The binder covers a largely hydrophobic surface where a helix meets neighbouring strands and a loop, with charged side chains around the rim. This surface belongs to the target, an Arm DNA-binding domain-containing protein from Gammaproteobacteria.

Target sequence: MPLSDTAARQAKFTGKQQKLSDEKGLFLLITSSGKYWRLKFRFGGKEKVLALGVYPEVSLKDARVKREEARRLMASIQVLPESRAR

Starting minibinder, 75 residues: QSIFELFESIINIALEVMAIMRESRPSEAAQRRRRRRLRRLRRRYRRLARPVYRAGNPQLLRGLRLLGRLIANAQ

Backbone model:
Amino acid sequence: MPLSDTAARQAKFTGKQQKLSDEKGLFLLITSSGKYWRLKFRFGGKEKVLALGVYPEVSLKDARVKREEARRLMASIQVLPESRAR
Amino acid sequence: QSIFELFESIINIALEVMAIMRESRPSEAAQRRRRRRLRRLRRRYRRLARPVYRAGNPQLLRGLRLLGRLIANAQ
């Protein structure tokens, strides 16, 4: 379920870190110090997290743009030449 | 410096270059700020060349070449 602007704006730190998920690996991390855009991705068989900026300096719309750009770059960089069966 | 760290650096610099490419340049101050940001990004890019080349990883080399083209297009 995609994240809304309202949910991102109104989210508050309640004493425990919290993730508000958007789509395709993007989430907003709610901490005592602020709200941070993160993007989950896989690299070398492991799950990694890329920092995309700080809410609200980076809006939900901007974070989604960064997600799409990052996903396109990662696909371009990690793609190996196609090999025939085997 | 790990293969993952190099990969992450390439992605982060590329994202910053793309953000600059989306910005308008309505004033001399904006143009000066843009030039300064590009100079800093180009320095970071240059510092990646040796470690990426040394790692010998085809995906990182592909990423470095892509990043070089992005920076050239942003100037």
């Amino acid at each position: 379920m995609p994240l809304s602007d309202t949910a991102a704006r109104q989210a508050k730190f309640t004493g425990k870190q919290q993730k508000l998920s958007d789509e395709k690996g993007l989430f907003l991390l709610i901490t005592s110090s602020g709200k941070y855009w993160r993007l989950k991705f896989r690299f070398g068989g492991k799950e990694k997290v890329l920092a995309l900026g700080v809410y609200p300096e980076v809006s939900l719309k901007d974070a989604r743009v960064k997600r799409e750009e990052a996903r396109r770059l990662m696909a371009s960089i990690q793609v190996l030449p196609e090999s025939r069966a085997r | 410096q790990s293969i993952f760290e190099l990969f992450e650096s390439i992605i982060n610099i590329a994202l910053e270059v793309m953000a600059i490419m989306r910005e308008s340049r309505p004033s001399e101050a904006a143009q000066r700020r843009r030039r300064r940001r590009l100079r800093r990004l180009r320095r970071r890019y240059r510092r990646l060349a040796r470690p990426v080349y040394r790692a010998g990883n085809p995906q990182l080399l592909r990423g470095l070449r892509l990043l070089g083209r992005l920076i050239a297009n942003a100037q």

Every structure and binding outcome here is computed, and none comes from measurement. The binder's first helix makes most of the contacts, with its third helix alongside. Each mutant is built from and compared with the baseline, the best design so far, beginning with the starting sequence. Edits are always to the binder.

## Mutant 1: A14L and R22K

Problem: What is the expected binding outcome of A14L with R22K, relative to the baseline?

Solution: Likely much impaired. On the first helix, Leu14 still touches target Leu73, and Lys22 keeps arginine's salt bridge to target Glu69. Leucine may crowd a space suited to alanine, but the contacts do not explain the loss, and neither edit is isolated.

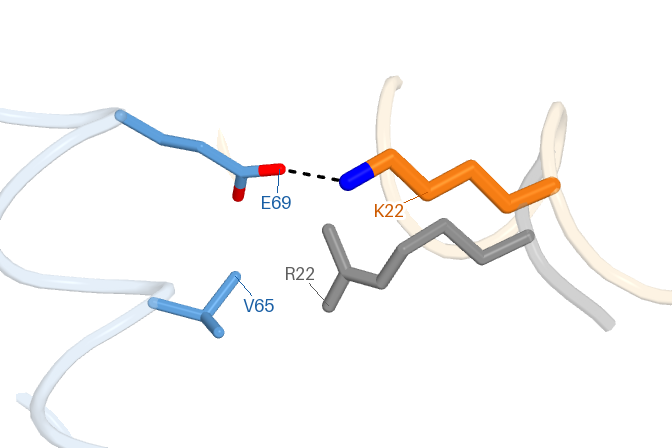
R22K near target Val65 and Glu69, with the old side chain gray, the new one orange and target residues blue. Each close-up shows one of several predicted models, with close polar atoms joined by dashes; the text goes by what most predictions agree on, which may be fewer bonds.

## Mutant 2: F4L

Problem: Does F4L represent an improvement in predicted binding?

Solution: Yes, an improvement, and F4L enters the baseline. Near the start of the first helix, leucine rests against target Phe41, Phe43 and Lys48, just as phenylalanine does. The partners are unchanged, so a more comfortable fit for the smaller side chain is only a guess.

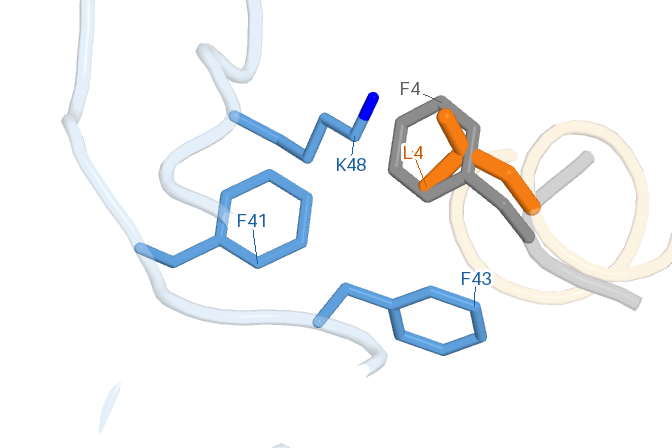
F4L beside target Phe41, Phe43 and Lys48.

## Mutant 3: A14T

Problem: Is A14T predicted to bind the target more strongly?

Solution: No, it is predicted to bind more weakly. Threonine keeps alanine's contact with target Leu73, but binder Met18, a turn along, loses its own. A polar, branched side chain may disturb this close packing.

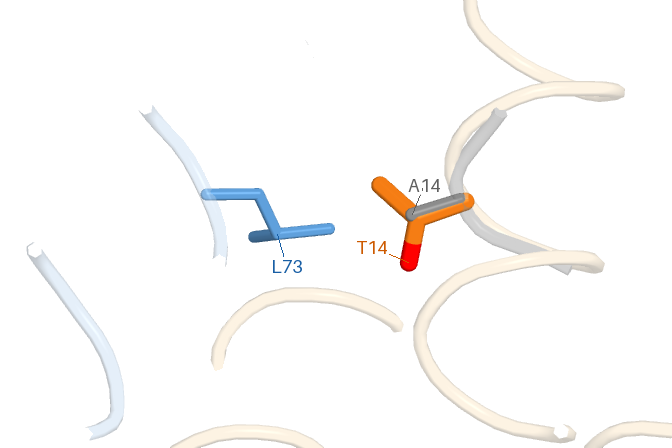
A14T beside target Leu73.

## Mutant 4: F7V and L15I

Problem: How are F7V and L15I together expected to affect binding?

Solution: It is likely to be severely impaired. On the first helix, Phe7 spans target Phe41, Phe43, Met74, Ile77 and Gln78, whereas valine reaches only Phe43 and Met74. Binder position 15 keeps target Ala70 but trades Glu69 and Leu73 for Lys66, and binder Leu66 also leaves Leu73. Both edits plausibly loosen the hydrophobic centre.

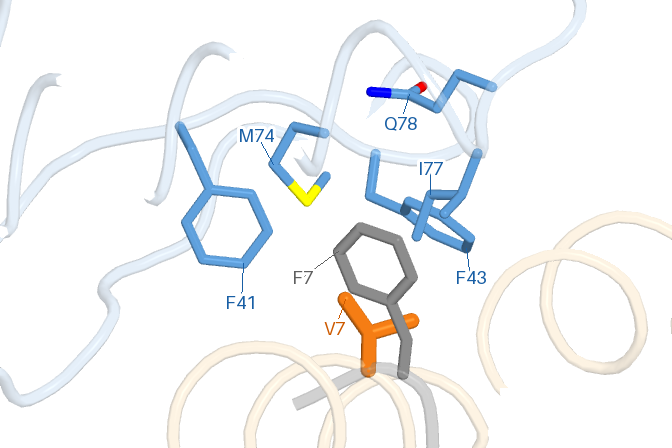
F7V with target Phe41, Phe43, Met74, Ile77 and Gln78.

## Mutant 5: I3N and F7Y

Problem: Do I3N and F7Y improve modelled binding?

Solution: No, it is about the same, and the baseline stays. At the binder's tip, Asn3 touches target Phe43 as isoleucine does. Tyr7 preserves the ring's hydrophobic contacts and hydrogen-bonds to target Gln78, suggesting that a hydroxyl can be accommodated at this polar edge.

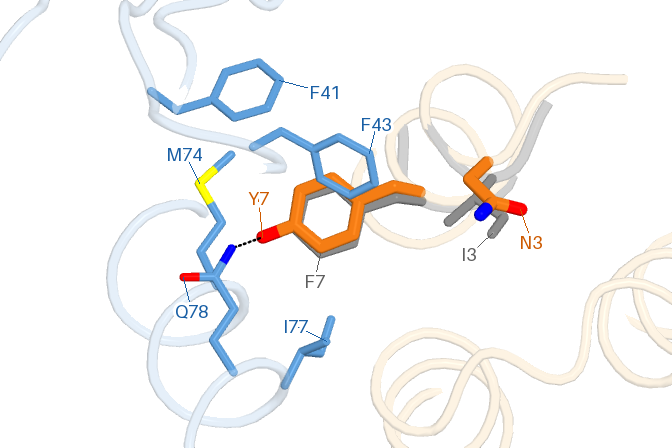
F7Y and I3N with target Phe41, Phe43, Met74, Ile77 and Gln78.

## Mutant 6: I11Q

Problem: Is stronger binding predicted for I11Q?

Solution: No, far weaker binding is predicted. Ile11, midway along the first helix, lies against target Ala70, Leu73 and Met74. The mutant cannot be placed reliably, so its contacts are unknown, but burying a polar amide there is probably costly.

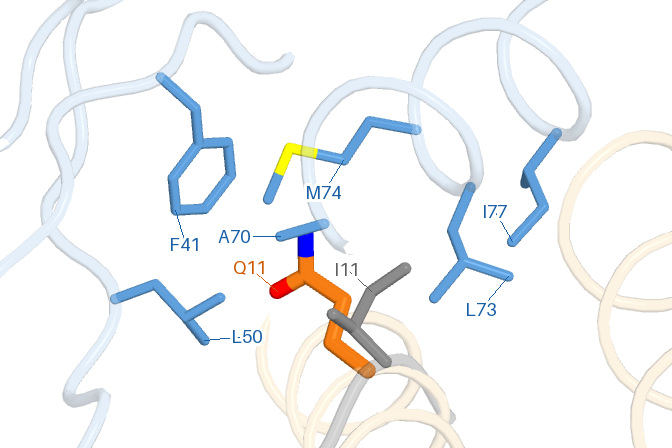
I11Q laid onto the earlier design's pose, near target Ala70, Leu73 and Met74.

## Mutant 7: L6I and Q59N

Problem: What binding outcome is expected from L6I with Q59N?

Solution: Likely comparable to the baseline, so neither is kept. Binder position 6 makes no consistent target contact with either side chain. On the third helix, Asn59 retains glutamine's packing against target Ile77 and Gln78 and adds a hydrogen bond to the Val79 backbone, without evident benefit.

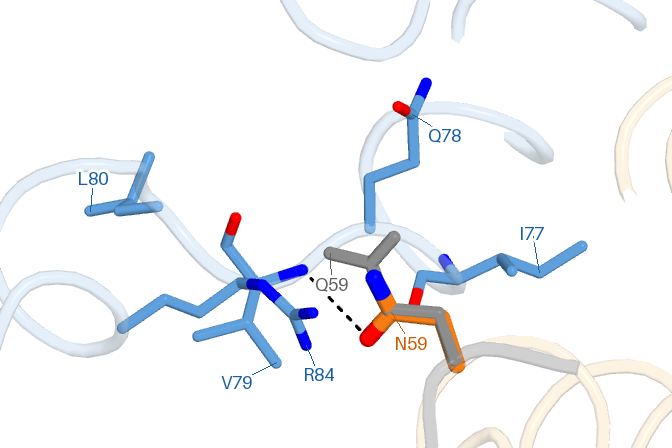
Q59N near target Ile77, Gln78, Val79 and Leu80.

## Mutant 8: F7W and L66Y

Problem: Is F7W with L66Y an improvement in computed binding?

Solution: No, a large regression. Trp7 keeps all of phenylalanine's partners, and Tyr66 on the third helix still meets target Leu73, but binder Gln59 loses target Ile77. The added bulk may push that helix outward, though either edit could be responsible.

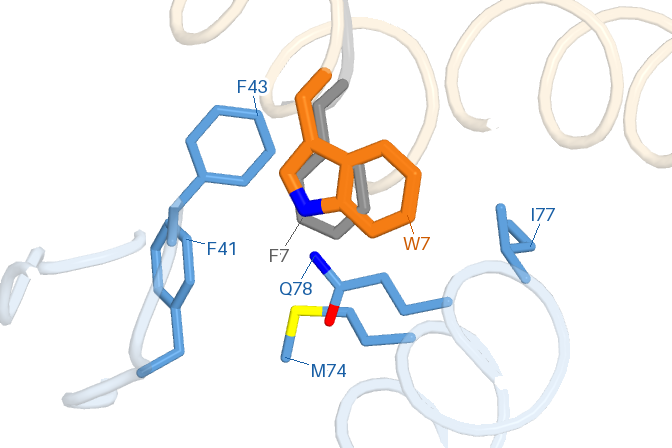
F7W among target Phe41, Phe43, Met74, Ile77 and Gln78.

## Mutant 9: L15H

Problem: Is L15H predicted to bind more tightly?

Solution: No, it is expected to bind much more weakly. Binder Leu15 nestles against target Glu69, Ala70 and Leu73, while the mutant has no dependable bound arrangement. Histidine's flat, polar ring probably suits this hollow poorly.

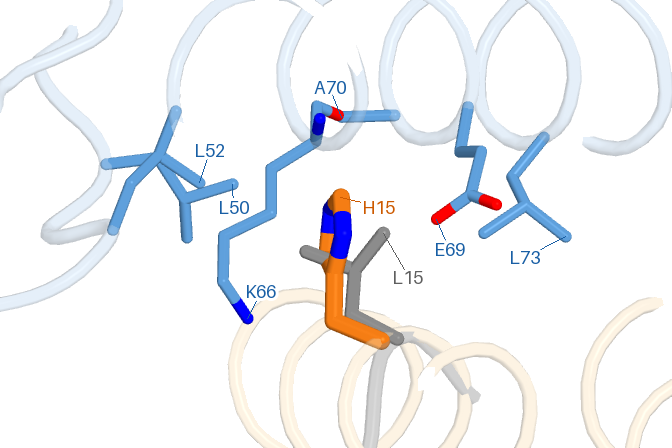
L15H laid onto the earlier design's pose, near target Glu69, Ala70 and Leu73.

## Mutant 10: I3F and F7Q

Problem: How is binding expected to compare with the baseline after I3F and F7Q?

Solution: Likely far worse. Binder Phe3 still touches target Phe43. Binder Gln7 keeps target Phe43 and Ile77 and hydrogen-bonds to Gln78, but gives up Phe41 and Met74. Binder Leu4, Glu8 and Ile11 also lose contacts. Since the tolerated Tyr7 bonds to the same residue, the missing ring is a plausible cause, although I3F may contribute.

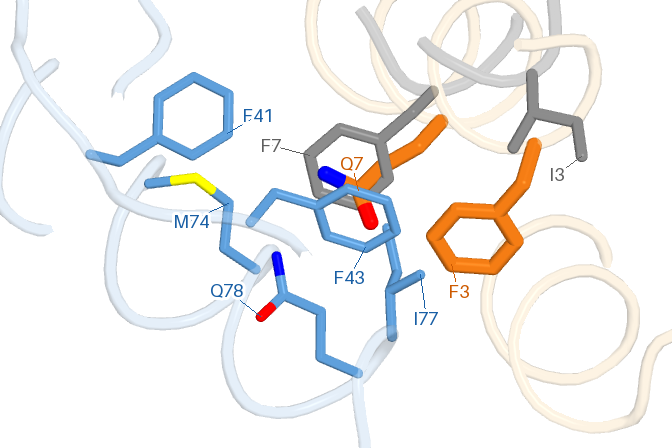
F7Q and I3F with target Phe41, Phe43, Met74, Ile77 and Gln78.

## Mutant 11: R62Q and G63L

Problem: Do R62Q and G63L bring an improvement in predicted binding?

Solution: No, a regression. On the third helix, Arg62 lies against target Ile77 and hydrogen-bonds to its backbone, whereas glutamine only grazes Ser76 and Ile77. Binder Leu63 meets target Leu73 and Ile77, where glycine scarcely reaches Ile77, yet binder Phe7, Ile11 and Ala14 each lose a contact. The missing bond, a wedging leucine or both may be at fault.

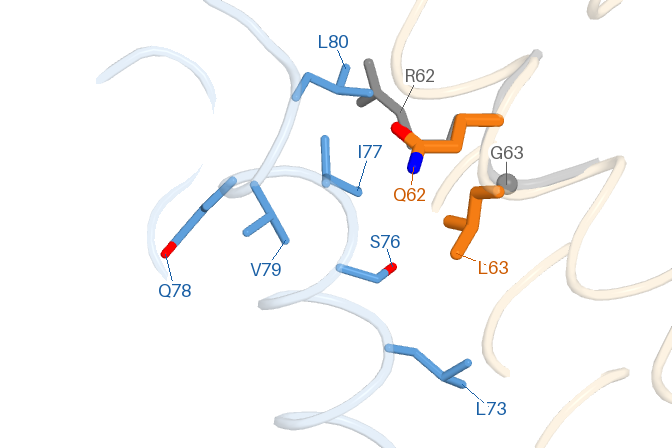
R62Q and G63L near target Leu73, Ser76 and Ile77.

## Mutant 12: R22Y

Problem: Is R22Y modelled as a stronger binder?

Solution: No, it is modelled as a far weaker one. Tyrosine replaces the salt bridge to target Glu69 with a hydrogen bond and leans on Leu52, Lys66 and Glu69. The binder shifts, its Glu8 pairing with target Lys46 and Lys48 while its Ile3 and Leu4 leave the target's phenylalanines. The new interactions apparently cannot repay those lost.

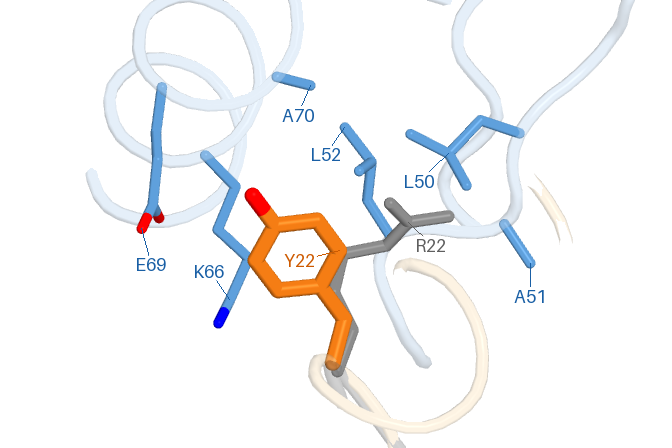
R22Y near target Leu52, Lys66 and Glu69, with the old binder laid onto the new pose.

## Mutant 13: L4V and M18F

Problem: What is the expected effect of L4V with M18F on binding?

Solution: Likely little change, and neither is kept. Binder Val4 holds target Phe43 and Lys48 but loses Phe41, which binder Glu8 now touches. Binder Phe18 keeps methionine's contacts with target Glu69 and Leu73, while binder Leu66 leaves Leu73. Both edited positions seem to allow some variety in hydrophobic shape.

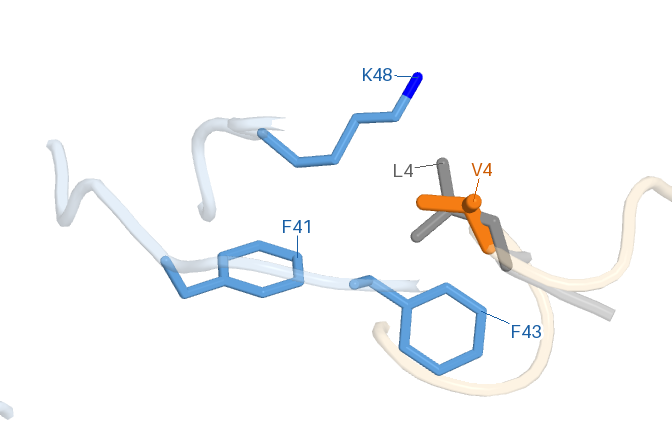
L4V beside target Phe41, Phe43 and Lys48.

## Mutant 14: A14E

Problem: Does A14E improve computed binding?

Solution: No, it is a large regression. Glutamate still touches target Leu73, but binder Met18 loses that residue and binder Phe7 loses target Gln78. A new hydrogen bond from binder Arg62 to the target's Ser76 backbone does not compensate. Bulk and negative charge probably sit badly against a leucine, with target Glu69 nearby.

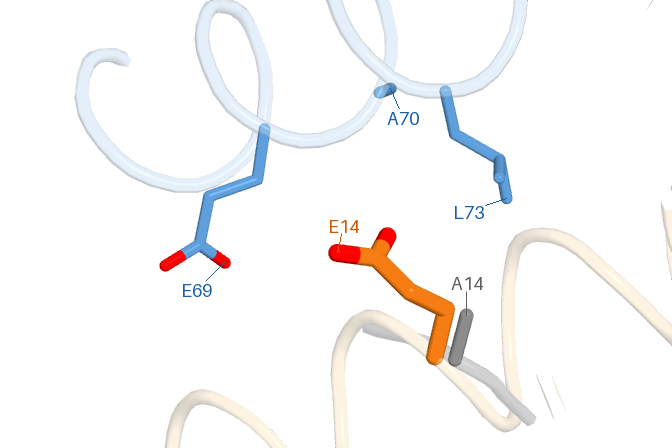
A14E near target Glu69, Ala70 and Leu73.

## Mutant 15: I3V and L15G

Problem: Is the mutant with I3V and L15G predicted to bind more strongly?

Solution: No, the prediction is much weaker binding, with no trustworthy placement on the target. Valine shortens the side chain facing target Phe43. Glycine removes the one facing target Glu69, Ala70 and Leu73, and tends to destabilize helices. L15G is the likelier cause, though it is not isolated.

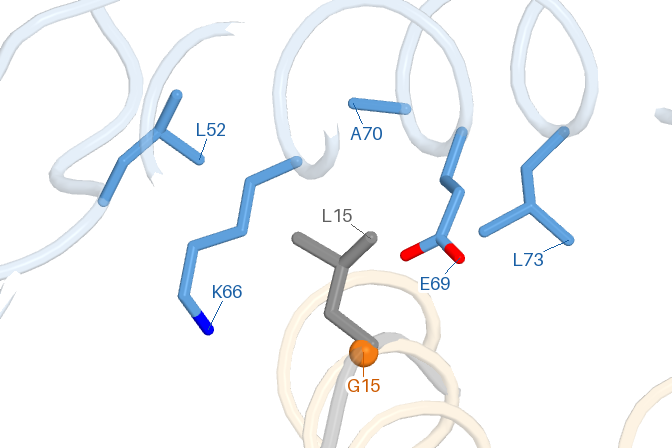
L15G laid onto the earlier design's pose, near target Glu69, Ala70 and Leu73.

## Mutant 16: E8K and Q59N

Problem: What binding outcome is expected for E8K with Q59N?

Solution: Likely improved, and both join F4L in the baseline. On the first helix, Lys8 keeps glutamate's contact with target Leu50, adds Phe41 and hydrogen-bonds to the Val49 backbone. Binder Asn59 keeps target Ile77 and Gln78, adds Leu80, and hydrogen-bonds to Glu82 and the Val79 and Leu80 backbones. Nearby, binder Asn57 bonds to target Glu82 and binder Pro58 meets target Leu80 and Ala85, though binder Leu66 leaves target Leu73. Q59N brings no gain alongside L6I, which suggests that E8K or the pairing matters, but neither edit is tested alone.

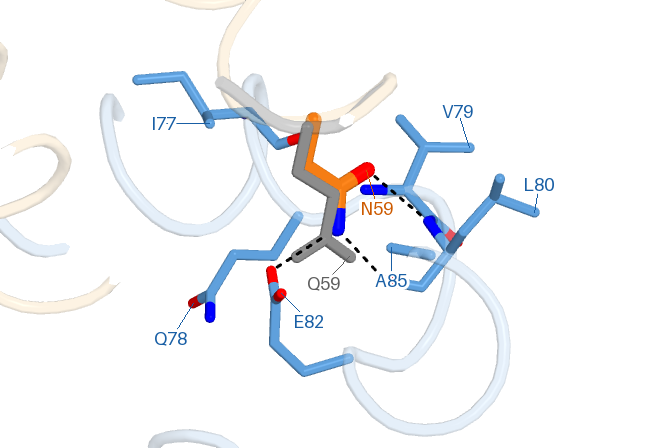
Q59N with target Ile77, Gln78, Val79, Leu80, Glu82 and Ala85.

## Mutant 17: K8F

Problem: Does K8F represent an improvement in modelled binding?

Solution: No, a large regression. Phenylalanine still touches target Phe41 and Leu50 but cannot make lysine's bond to the Val49 backbone. Binder Leu4 loses target Phe41, and binder Ile11 loses target Ala70 and Met74. This strand edge seems to prefer a flexible hydrogen-bond donor to a rigid ring.

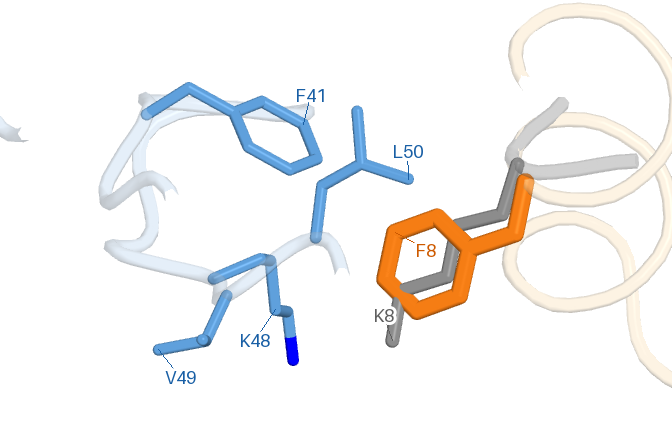
K8F beside target Phe41, Lys48, Val49 and Leu50.

## Mutant 18: I11V

Problem: Is I11V expected to bind more strongly?

Solution: No, predicted binding is comparable, and isoleucine stays. Binder Ile11 reaches target Leu50, Ala70, Leu73 and Met74, while valine reaches only Ala70. Set beside I11Q, this suggests that staying nonpolar matters more here than filling the whole space.

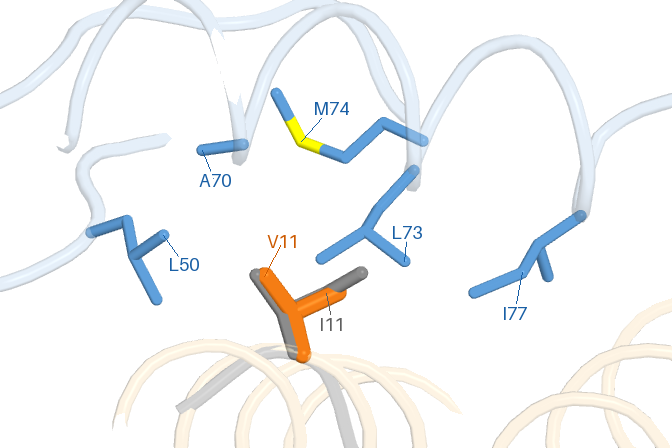
I11V near target Leu50, Ala70, Leu73 and Met74.

## Mutant 19: I20A

Problem: How is I20A expected to bind relative to the baseline?

Solution: Likely about as well, and the edit is not kept. Neither side chain at this first-helix position makes lasting contact with the target, which probably explains the indifference.

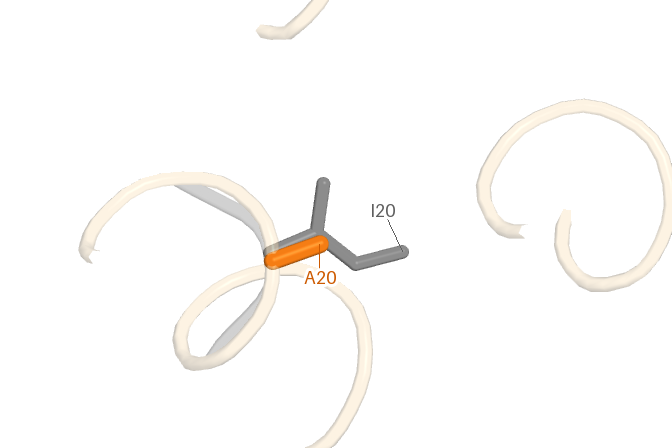
I20A, with no target residue close enough to be drawn.

## What this target wants

The best design overall carries F4L, E8K and Q59N. It is predicted to bind better than the start, with a confidently modelled interface.

Final sequence: QSILELFKSIINIALEVMAIMRESRPSEAAQRRRRRRLRRLRRRYRRLARPVYRAGNPNLLRGLRLLGRLIANAQ

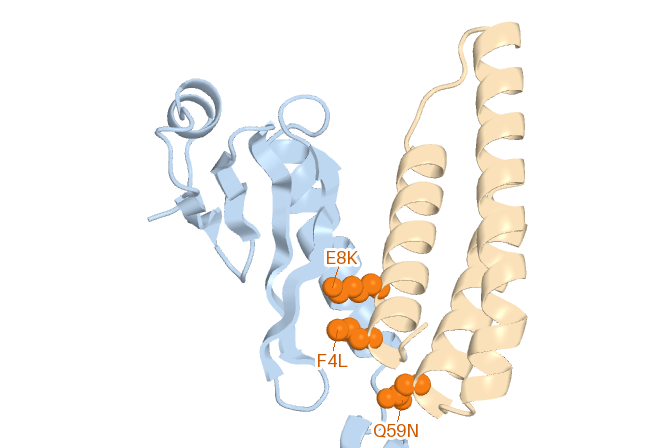
The whole final complex, with the target pale blue, the binder pale orange and side chains that differ from the start as orange spheres.

The predictions favor a hydrophobic stripe along the binder's first helix. Position 7 suits phenylalanine or tyrosine, bridging target Phe41, Phe43, Met74 and Ile77. Around target Leu73, the binder does best with isoleucine or valine at 11, a small alanine at 14 and leucine at 15. Leucine is preferred to phenylalanine at 4, while positions 3, 6, 18 and 20 appear more forgiving.

At the rim, the predictions favor polar anchors: binder Lys8 to the target's Val49 backbone, binder Arg22 to target Glu69 and binder Arg62 to the target's Ile77 backbone. Alongside Lys8, binder Asn59 engages the target's loop at Val79 and Leu80.

They argue against polar residues at binder positions 11 and 15, larger ones at 14, phenylalanine at 8 and tyrosine at 22. Removing or enlarging the ring at 7 also looks unfavorable, although that evidence comes only from paired edits.